A nanobody against the p-cumate dioxygenase small subunit

Target, the p-cumate dioxygenase small subunit from Pseudomonadota: MTISTEKTQSWVSQDIEQFLYREAALLDDWKLDEWLALFTDDCAYIIPSTDKPWGSPKDTLVFVDDNRIRLEGRVRRLKNKTAHREFPHSRTRHFVSNVLLAAETPTGDAKVQANFQVYRFKEGSTEPFIGTYRYVLTRLDGEIRIRRKYAILDLENLRGQGAVSIIL

Starting nanobody, numbered sequentially along the chain: QVQLVESGGALVQPGGSLRLSCAASGFPISESVFRWYRQAPGKEREWVAGMIVIFDLPSYEDSVKGRFTISRDDARNTVYLQMNSLKPEDTAVYYCNVFKGGQYWGQGTQVTVSS

This is the structural model for those sequences.
């Protein structure tokens, strides 16, 4: 039996859900500056690579691995009209579900998991991205902020793609 | 300076066990996605196992599931690959890898499974 340190509950599941829904809405509206403001100075945004066929990766091992500075650069590129891959911006739809507070870190940050479905619509095609989010959320001045965001893709979703061009 | 040093490769009999270590320096492993790869002679390097360390979230290639276990020791800044029920097909040079603003590889450790 593990002796737990009693703490005042600092995380309410409804607050976490609303925060993730707000993030999804910002991304679908391409309000990228507001989205970026959700992250801490020491943040990371990571999309681990998927291998298909298994066991023989040829190119990148991680689709996205951004610290704060690289994430700021990504937002800048996505806002730039010369970034032809996503300009004009794709229409997207982020669905977030099965939101769970899985644990807290020793410093009281929330480890949160959720499922996602993100659809990208561009030039008559629909491209789904399906997987699991994992977050480390913290509070700064009473506001929820993201220290870590991982978007872990199901393997079949990225066959033939070398990079993820939208924010998941 | 990001550095990865593998150790623990050896010659073992089929059905045997071996634990590989990857000691990391220059960064805390808790902030990384850590991976094991292997390369058999004449074959392409293949992914074996990985871990999103902060979430203690491992993943495995299908042929090693149930036989291999990736784990970590944050105090020693080291990641391990426990390999059980080894088969001749597991013979390879094993590499650890981290993506931290770029890809970093160890020099590899030889595992040979032979009777």
């Amino acid at each position: 039996m593990t002796i737990s340190t009693e703490k005042t509950q600092s995380w309410v599941s409804q607050d976490i859900e609303q925060f993730l829904y707000r993030e999804a809405a910002l991304l679908d509206d391409w309000k990228l500056d507001e989205w970026l403001a959700l992250f801490t100075d020491d943040c990371a945004y990571i999309i681990p690579s998927t291998d298909k066929p298994w066991g023989s990766p040829k190119d990148t091992l991680v689709f996205v691995d951004d610290n704060r500075i690289r994430l700021e650069g990504r937002v800048r590129r996505l806002k730039n009209k010369t970034a032809h891959r996503e300009f004009p911006h794709s229409r997207t739809r982020h669905f977030v579900s099965n939101v769970l507070l899985a644990a807290e870190t020793p410093t009281g940050d929330a480890k949160v998991q959720a499922n996602f479905q993100v659809y990208r619509f561009k030039e008559g095609s629909t491209e789904p991205f399906i997987g699991t989010y994992r977050y480390v959320l913290t509070r700064l001045d009473g506001e929820i902020r993201i220290r870590r965001k991982y978007a872990i893709l199901d393997l079949e979703n990225l066959r033939g793609q070398g990079a993820v061009s939208i924010i998941l | 300076q990001v550095q990865l040093v593998e150790s623990g490769g050896a010659l073992v009999q089929p059905g045997g066990s071996l634990r590989l270590s990857c000691a990391a320096s220059g960064f805390p492993i808790s902030e990384s996605v850590f991976r094991w790869y292997r390369q058999a002679p004449g074959k392409e390097r293949e992914w074996v196992a990985g871990m999103i360390v902060i979430f203690d979230l491992p993943s495995y290639e299908d042929s090693v599931k149930g036989r291999f276990t990736i784990s970590r020791d944050d105090a020693r800044n080291t990641v391990y690959l426990q390999m059980n029920s080894l088969k001749p097909e597991d013979t390879a040079v094993y590499y650890c890898n981290v993506f931290k603003g770029g890809q970093y590889w160890g020099q590899g450790t030889q595992v040979t499974v032979s009777s």

All structures here were computer models, and every effect on binding was predicted from them rather than measured.

1. R35L increased the predicted affinity. Arg35, in CDR1, had only grazed the target's Pro48 and Ser49, and the leucine made no lasting contact, although the binder's Glu31 gained a salt bridge to target Arg147. The benefit may have come from removing a long, charged side chain that had no acidic partner. This mutant became the parent.

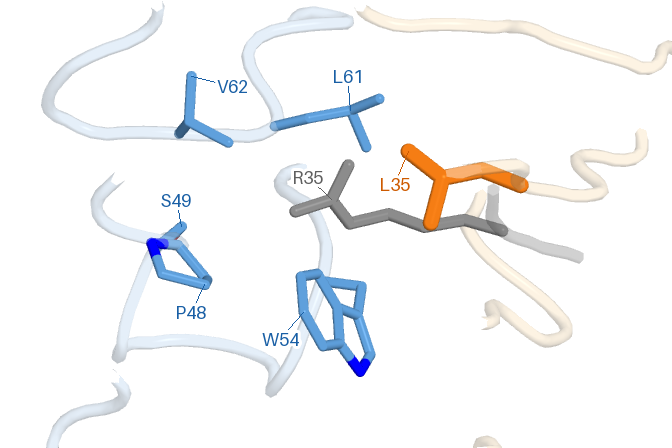
R35L near target Pro48, Ser49 and Trp54, with the old side chain in gray, the new one in orange and target residues in blue. Throughout, dashed lines are the polar contacts of just the one model drawn; some don't hold up in repeat predictions, and the text doesn't count them.

2. N97S left the predicted affinity essentially unchanged. Neither asparagine nor serine at this CDR3 position stayed in touch with the target, so there was little to gain or lose. The parent kept Asn97.

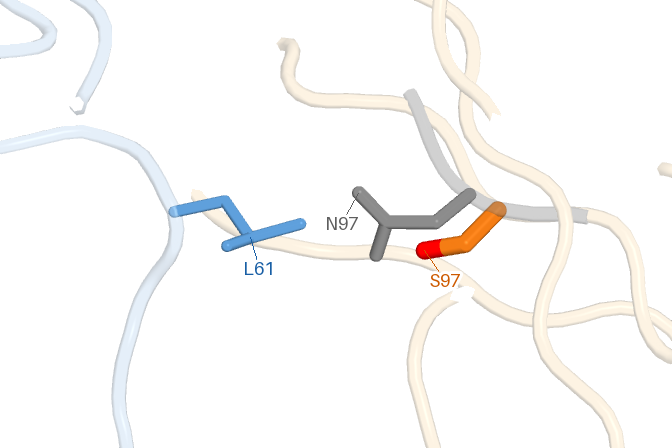
N97S beside target Leu61.

3. E31D was predicted to be tolerated but brought no advantage, and it was not kept. Glu31 in CDR1 had paired with the target's Arg147 and Arg148, whereas the shorter aspartate reached only Arg148. Elsewhere, the binder's Tyr37 and Arg45 settled against target Pro57 and its Gln103 against target Leu61, while its Phe99 left target Asp65. These shifts may have cancelled out.

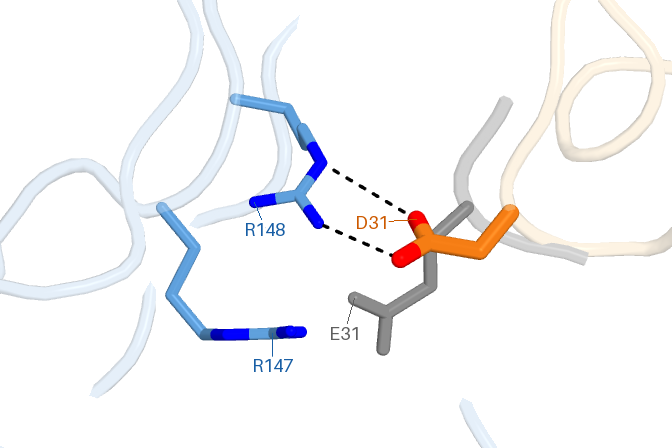
E31D with target Arg147 and Arg148.

4. With I54L+F99Y, the predicted affinity rose. In CDR2, Leu54 preserved the isoleucine's backbone hydrogen bond to target Lys111 and its packing on Val136, and also reached Arg148. In CDR3, Phe99 had lain against the target's Val62 and Asp65; tyrosine kept both, added Leu61 and hydrogen-bonded to Asp65, as its hydroxyl allows. The binder's Tyr37 and Arg45 also met target Pro57, and its Leu57 met Arg134, while its Phe55 lost Lys111. The gain could not be assigned to either mutation alone, and both passed into the new parent.

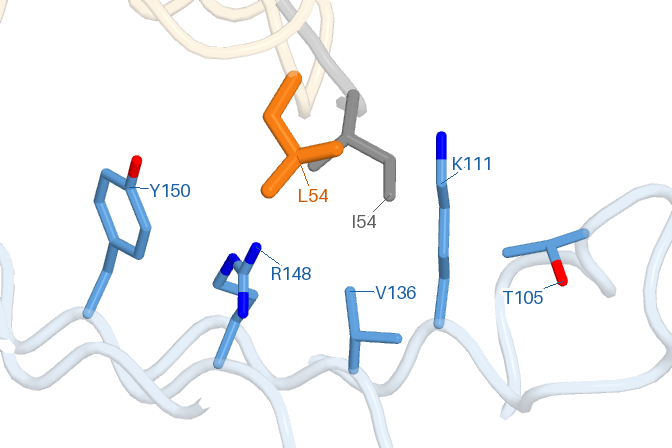
I54L among target Lys111, Val136, Arg148 and Tyr150.

5. L57K+Y99H was predicted to be severely damaging. The parent's Leu57 had rested on target Arg134, and its Tyr99 on the Leu61, Val62 and Asp65 patch, but the mutant could not be placed reliably on the target. Lysine may have been repelled by the arginine, and histidine may have been too small and polar to replace tyrosine. Either or both could have been responsible, and the pair was discarded.

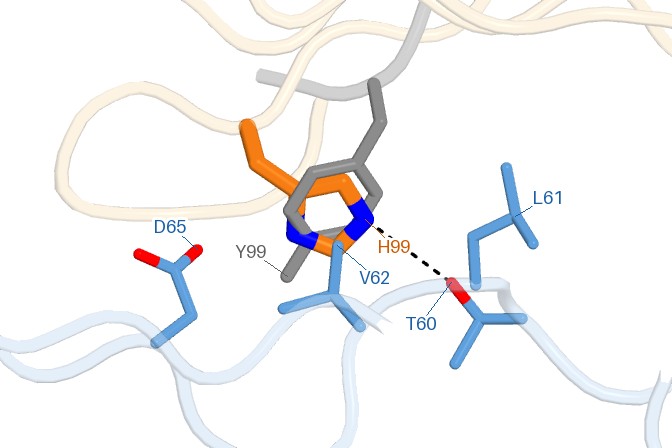
Y99H near target Leu61, Val62 and Asp65.

6. L54Y sharply decreased the predicted affinity and was dropped. Leu54 had fitted against the target's Val136 and Arg148, with its backbone bonded to Lys111; with tyrosine, no trustworthy binding arrangement emerged. Since the site had accepted both isoleucine and leucine, the large, rigid ring probably did not fit.

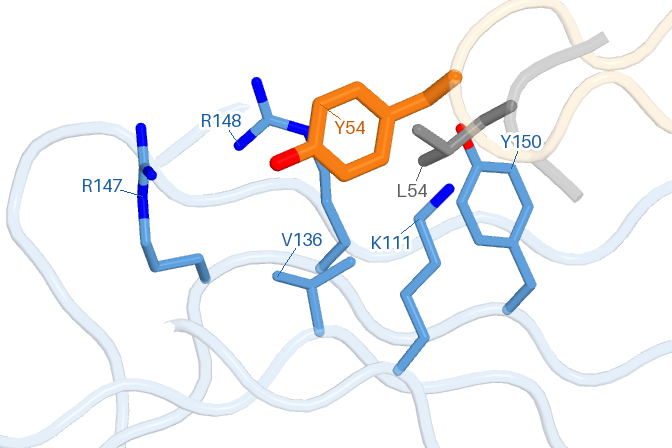
L54Y near target Lys111, Val136 and Arg148.

7. Predicted affinity fell with Q103I, so the parent kept its glutamine. Both side chains at this CDR3 position lay against target Leu61, but in the mutant the binder's Tyr37 lost target Pro57. The branched isoleucine may have disturbed the neighboring packing, though the contacts gave no firm explanation.

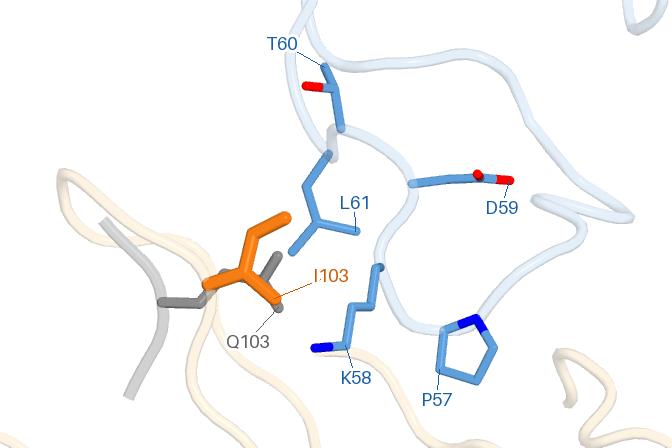
Q103I beside the target loop from Pro57 to Leu61.

8. V33I was predicted to be advantageous. Val33 in CDR1 had made no persistent contact, whereas isoleucine, one carbon larger, reached the target's Trp54. The framework also engaged that loop more closely: binder Tyr37 hydrogen-bonded to the backbone of target Trp54, and binder Trp47 packed against target Gly55. A little extra hydrophobic bulk seemed to improve the seating of the whole loop, and this mutant took over as the parent.

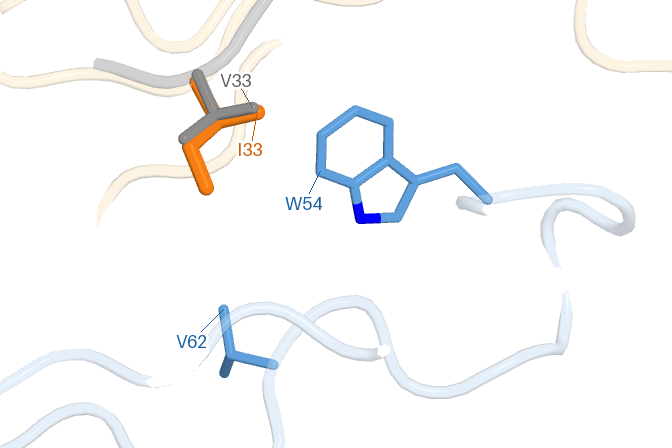
V33I with target Trp54 and Val62.

9. Y99T lowered the predicted affinity. Threonine only brushed the target's Leu61, Val62 and Asp65, which tyrosine had covered, and the hydrogen bond to Asp65 disappeared. The binder's Ile33 also lost target Trp54. A hydroxyl on so short a side chain was apparently no substitute, and Tyr99 stayed.

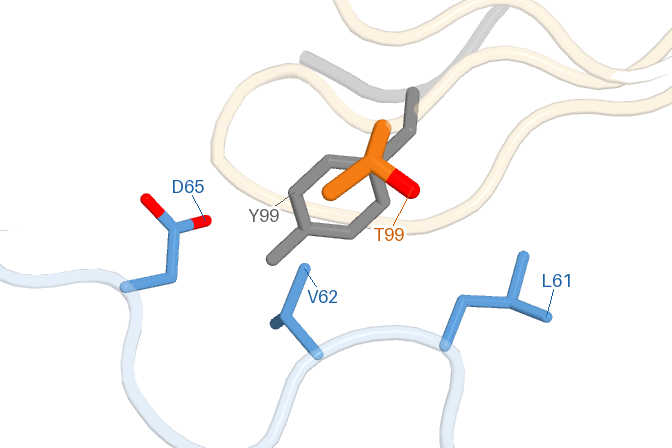
Y99T facing target Leu61, Val62 and Asp65.

10. L57S was predicted to weaken binding and was set aside. Leu57 in CDR2 had packed against target Arg134, and serine formed a hydrogen bond with it instead. Arginine offers a long aliphatic stem as well as a charged tip, and covering it was probably worth more than a polar bond that must compete with water.

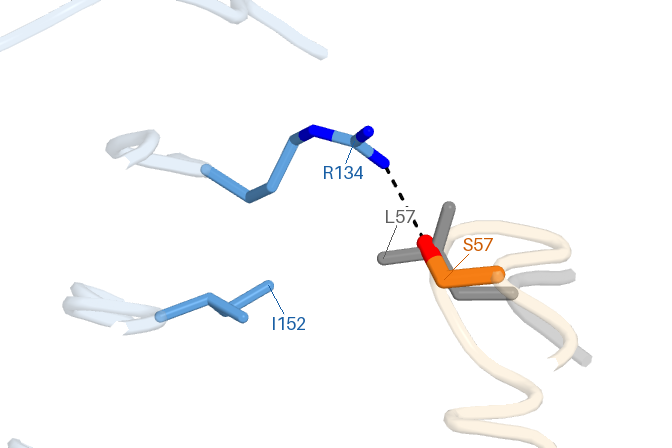
L57S with target Arg134 and Ile152.

11. Y99V decreased the predicted affinity, leaving the parent as it was. Valine retained tyrosine's packing on the target's Leu61 and Val62 but no longer touched Asp65. The binder's Ile33, Tyr37 and Trp47 also lost their respective contacts with target Trp54, its backbone and Gly55. Hydrophobic character alone seemed insufficient at position 99.

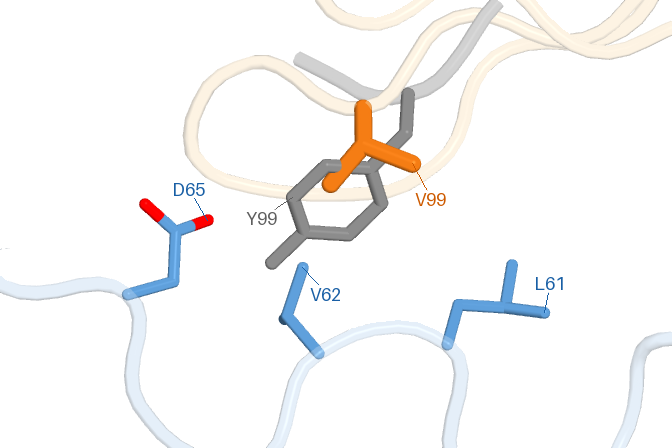
Y99V facing target Leu61, Val62 and Asp65.

12. L35I+Y99K was predicted to be damaging, and neither mutation was retained. In the parent, Leu35 by now touched the target's Trp54 and Leu61, but isoleucine kept only Leu61. Lys99 lay along target Leu61 and Val62 without forming the salt bridge to Asp65 that its charge might suggest. Binder Tyr37 gained target Leu61, while binder Trp47 lost Gly55. Both mutations gave up contacts, so their shares of the loss could not be separated.

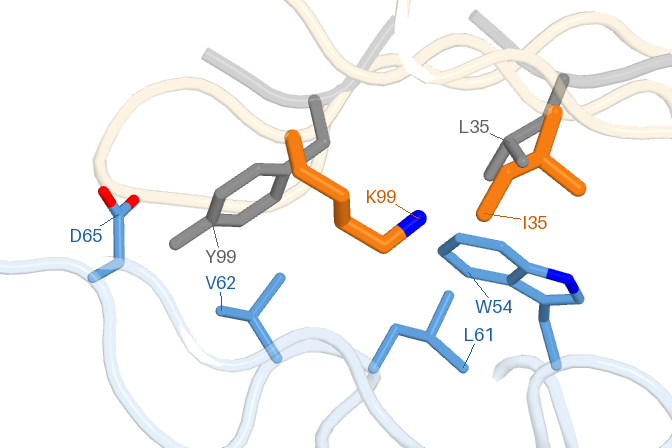
L35I+Y99K with target Trp54, Leu61, Val62 and Asp65.

13. For Y99R, the predicted affinity went down, and the tyrosine was retained. Arginine held none of the contacts with the target's Leu61, Val62 and Asp65. Binder Trp47 picked up target Lys52 but lost Gly55, and binder Tyr37 lost its bond to the target Trp54 backbone. Despite its acidic residue, this patch appeared to suit an aromatic ring better than a flexible positive side chain.

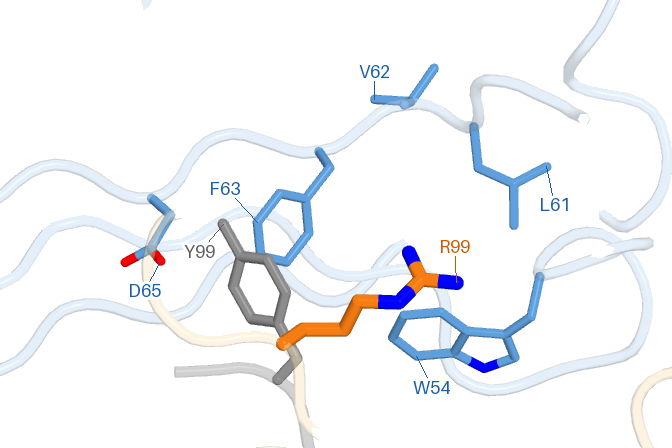
Y99R near target Leu61, Val62 and Asp65.

14. I33V+N97D caused a large drop in predicted affinity and was rejected. Val33 still touched target Trp54, as isoleucine had, while Asp97 lost the asparagine's glancing contact with target Leu61. The binder's Tyr37, Trp47 and Gln103 lost their contacts with the target's Trp54 backbone, Gly55 and Leu61, respectively. Reversing V33I probably accounted for part of the loss, and a negative charge near a hydrophobic patch may have added to it, but N97D was not tested alone.

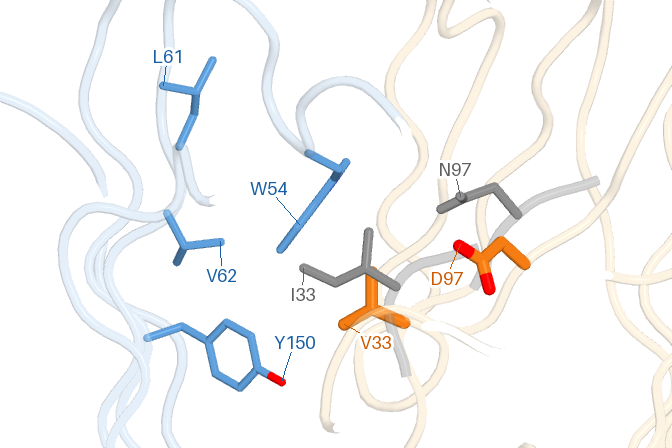
I33V+N97D with target Trp54, Leu61 and Val62.

15. S59N was predicted to be neutral. Ser59 in CDR2 had merely skimmed target Trp54, and asparagine made no consistent contact. So faint an interaction seemed dispensable, and the parent was unchanged.

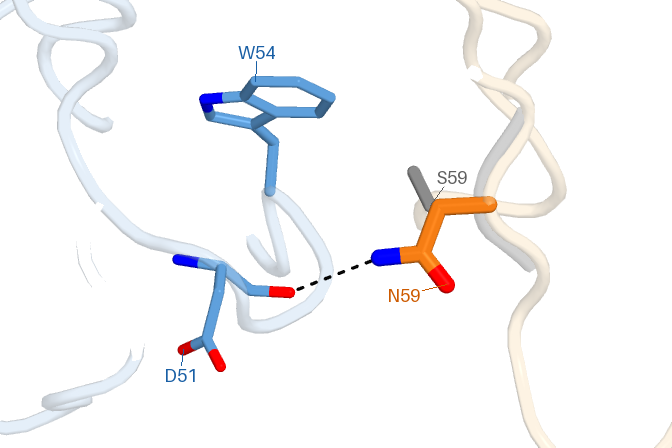
S59N near target Asp51 and Trp54.

16. N97L made no appreciable difference to the predicted affinity and was not adopted. Like asparagine, leucine only just reached target Leu61. Together with the serine mutant, this suggested that position 97 accepted uncharged side chains of varied size and polarity while contributing little.

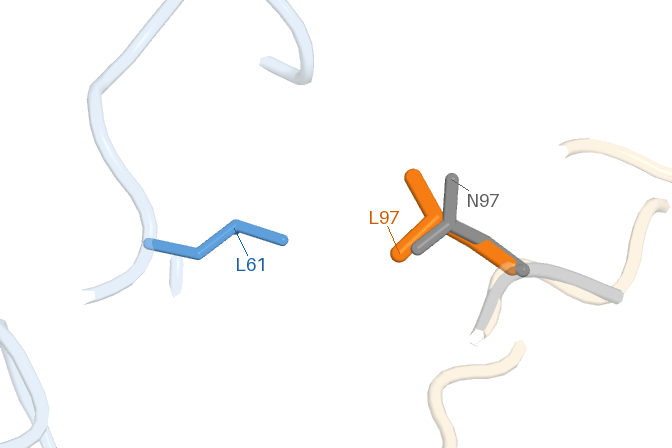
N97L beside target Leu61.

17. With F55Y, the predicted affinity fell steeply, and the parent kept its phenylalanine. Phe55 in CDR2 had nestled among the target's Arg134, Tyr135, Val136 and Tyr150. Tyrosine exchanged the Val136 packing for Lys111 and hydrogen-bonded to the backbone of Tyr135 and Val136, while the binder's Leu57 lost Arg134. The contacts did not fully explain so large a loss. The hydroxyl may have displaced the ring from a snug site, or cost more to strip of water than its bonds repaid.

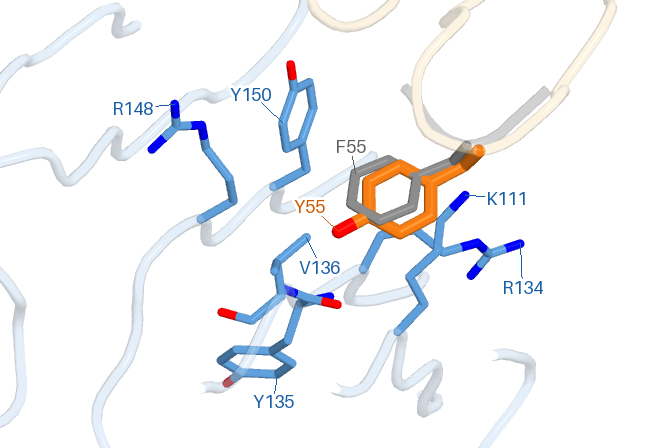
F55Y among target Lys111, Arg134, Tyr135, Val136 and Tyr150.

18. S59F was predicted to be tolerated, without a gain, and was not carried forward. Where serine had hardly touched target Trp54, phenylalanine packed against both Trp54 and Thr50. The contacts did not reveal why this added packing brought no benefit.

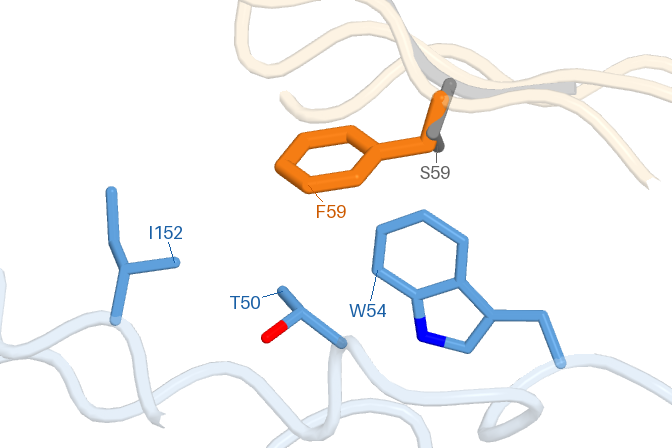
S59F with target Thr50 and Trp54.

The best design was mutant 8, carrying V33I+R35L+I54L+F99Y. Its interface was modelled with confidence, and its predicted affinity was far higher than that of the starting nanobody.

Final sequence: QVQLVESGGALVQPGGSLRLSCAASGFPISESIFLWYRQAPGKEREWVAGMIVLFDLPSYEDSVKGRFTISRDDARNTVYLQMNSLKPEDTAVYYCNVYKGGQYWGQGTQVTVSS

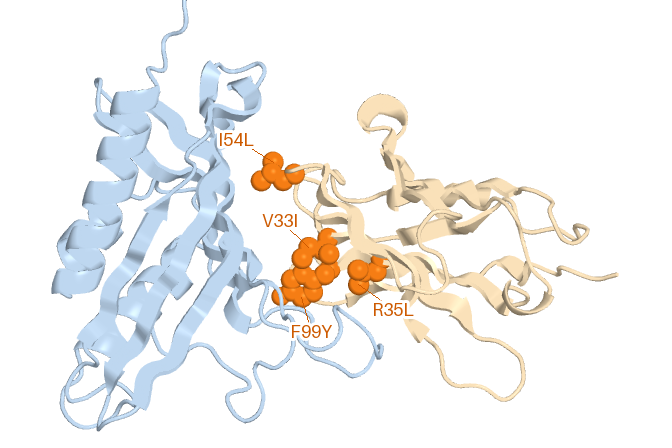
The final complex, with the target in pale blue, the binder in pale orange and the side chains that differ from the start as orange spheres.

The predictions favored a binder that covered two target surfaces with closely fitted, mostly hydrophobic side chains. On the target's strands, CDR2 placed Ile52 against Tyr150 and Ile152, an aliphatic residue at 54 against Val136, Phe55 in the site between Arg134 and Tyr150, and Leu57 along Arg134. The backbone of binder Leu54 bonded to target Lys111, and an acidic residue at binder position 31, either glutamate or aspartate, paired with target Arg148.

On the target's loop from Trp54 to Val62, the models favored the binder's Ile33 and Leu35 against the tryptophan, supported by framework Tyr37, Arg45, Trp47 and Trp105, with Gln103 against target Leu61. Binder position 99 was best served by an aromatic ring spanning the target's Leu61, Val62 and Asp65, and the tyrosine in the best design also hydrogen-bonded to the aspartate.

The predictions argued most strongly against tyrosine at binder positions 54 and 55. They also disfavored arginine at 35, serine at 57, small or positively charged residues at 99 and isoleucine at 103. Positions 59 and 97 accepted the uncharged replacements tried but offered no gain, and at 55 and 57 new hydrogen bonds did not make up for lost packing.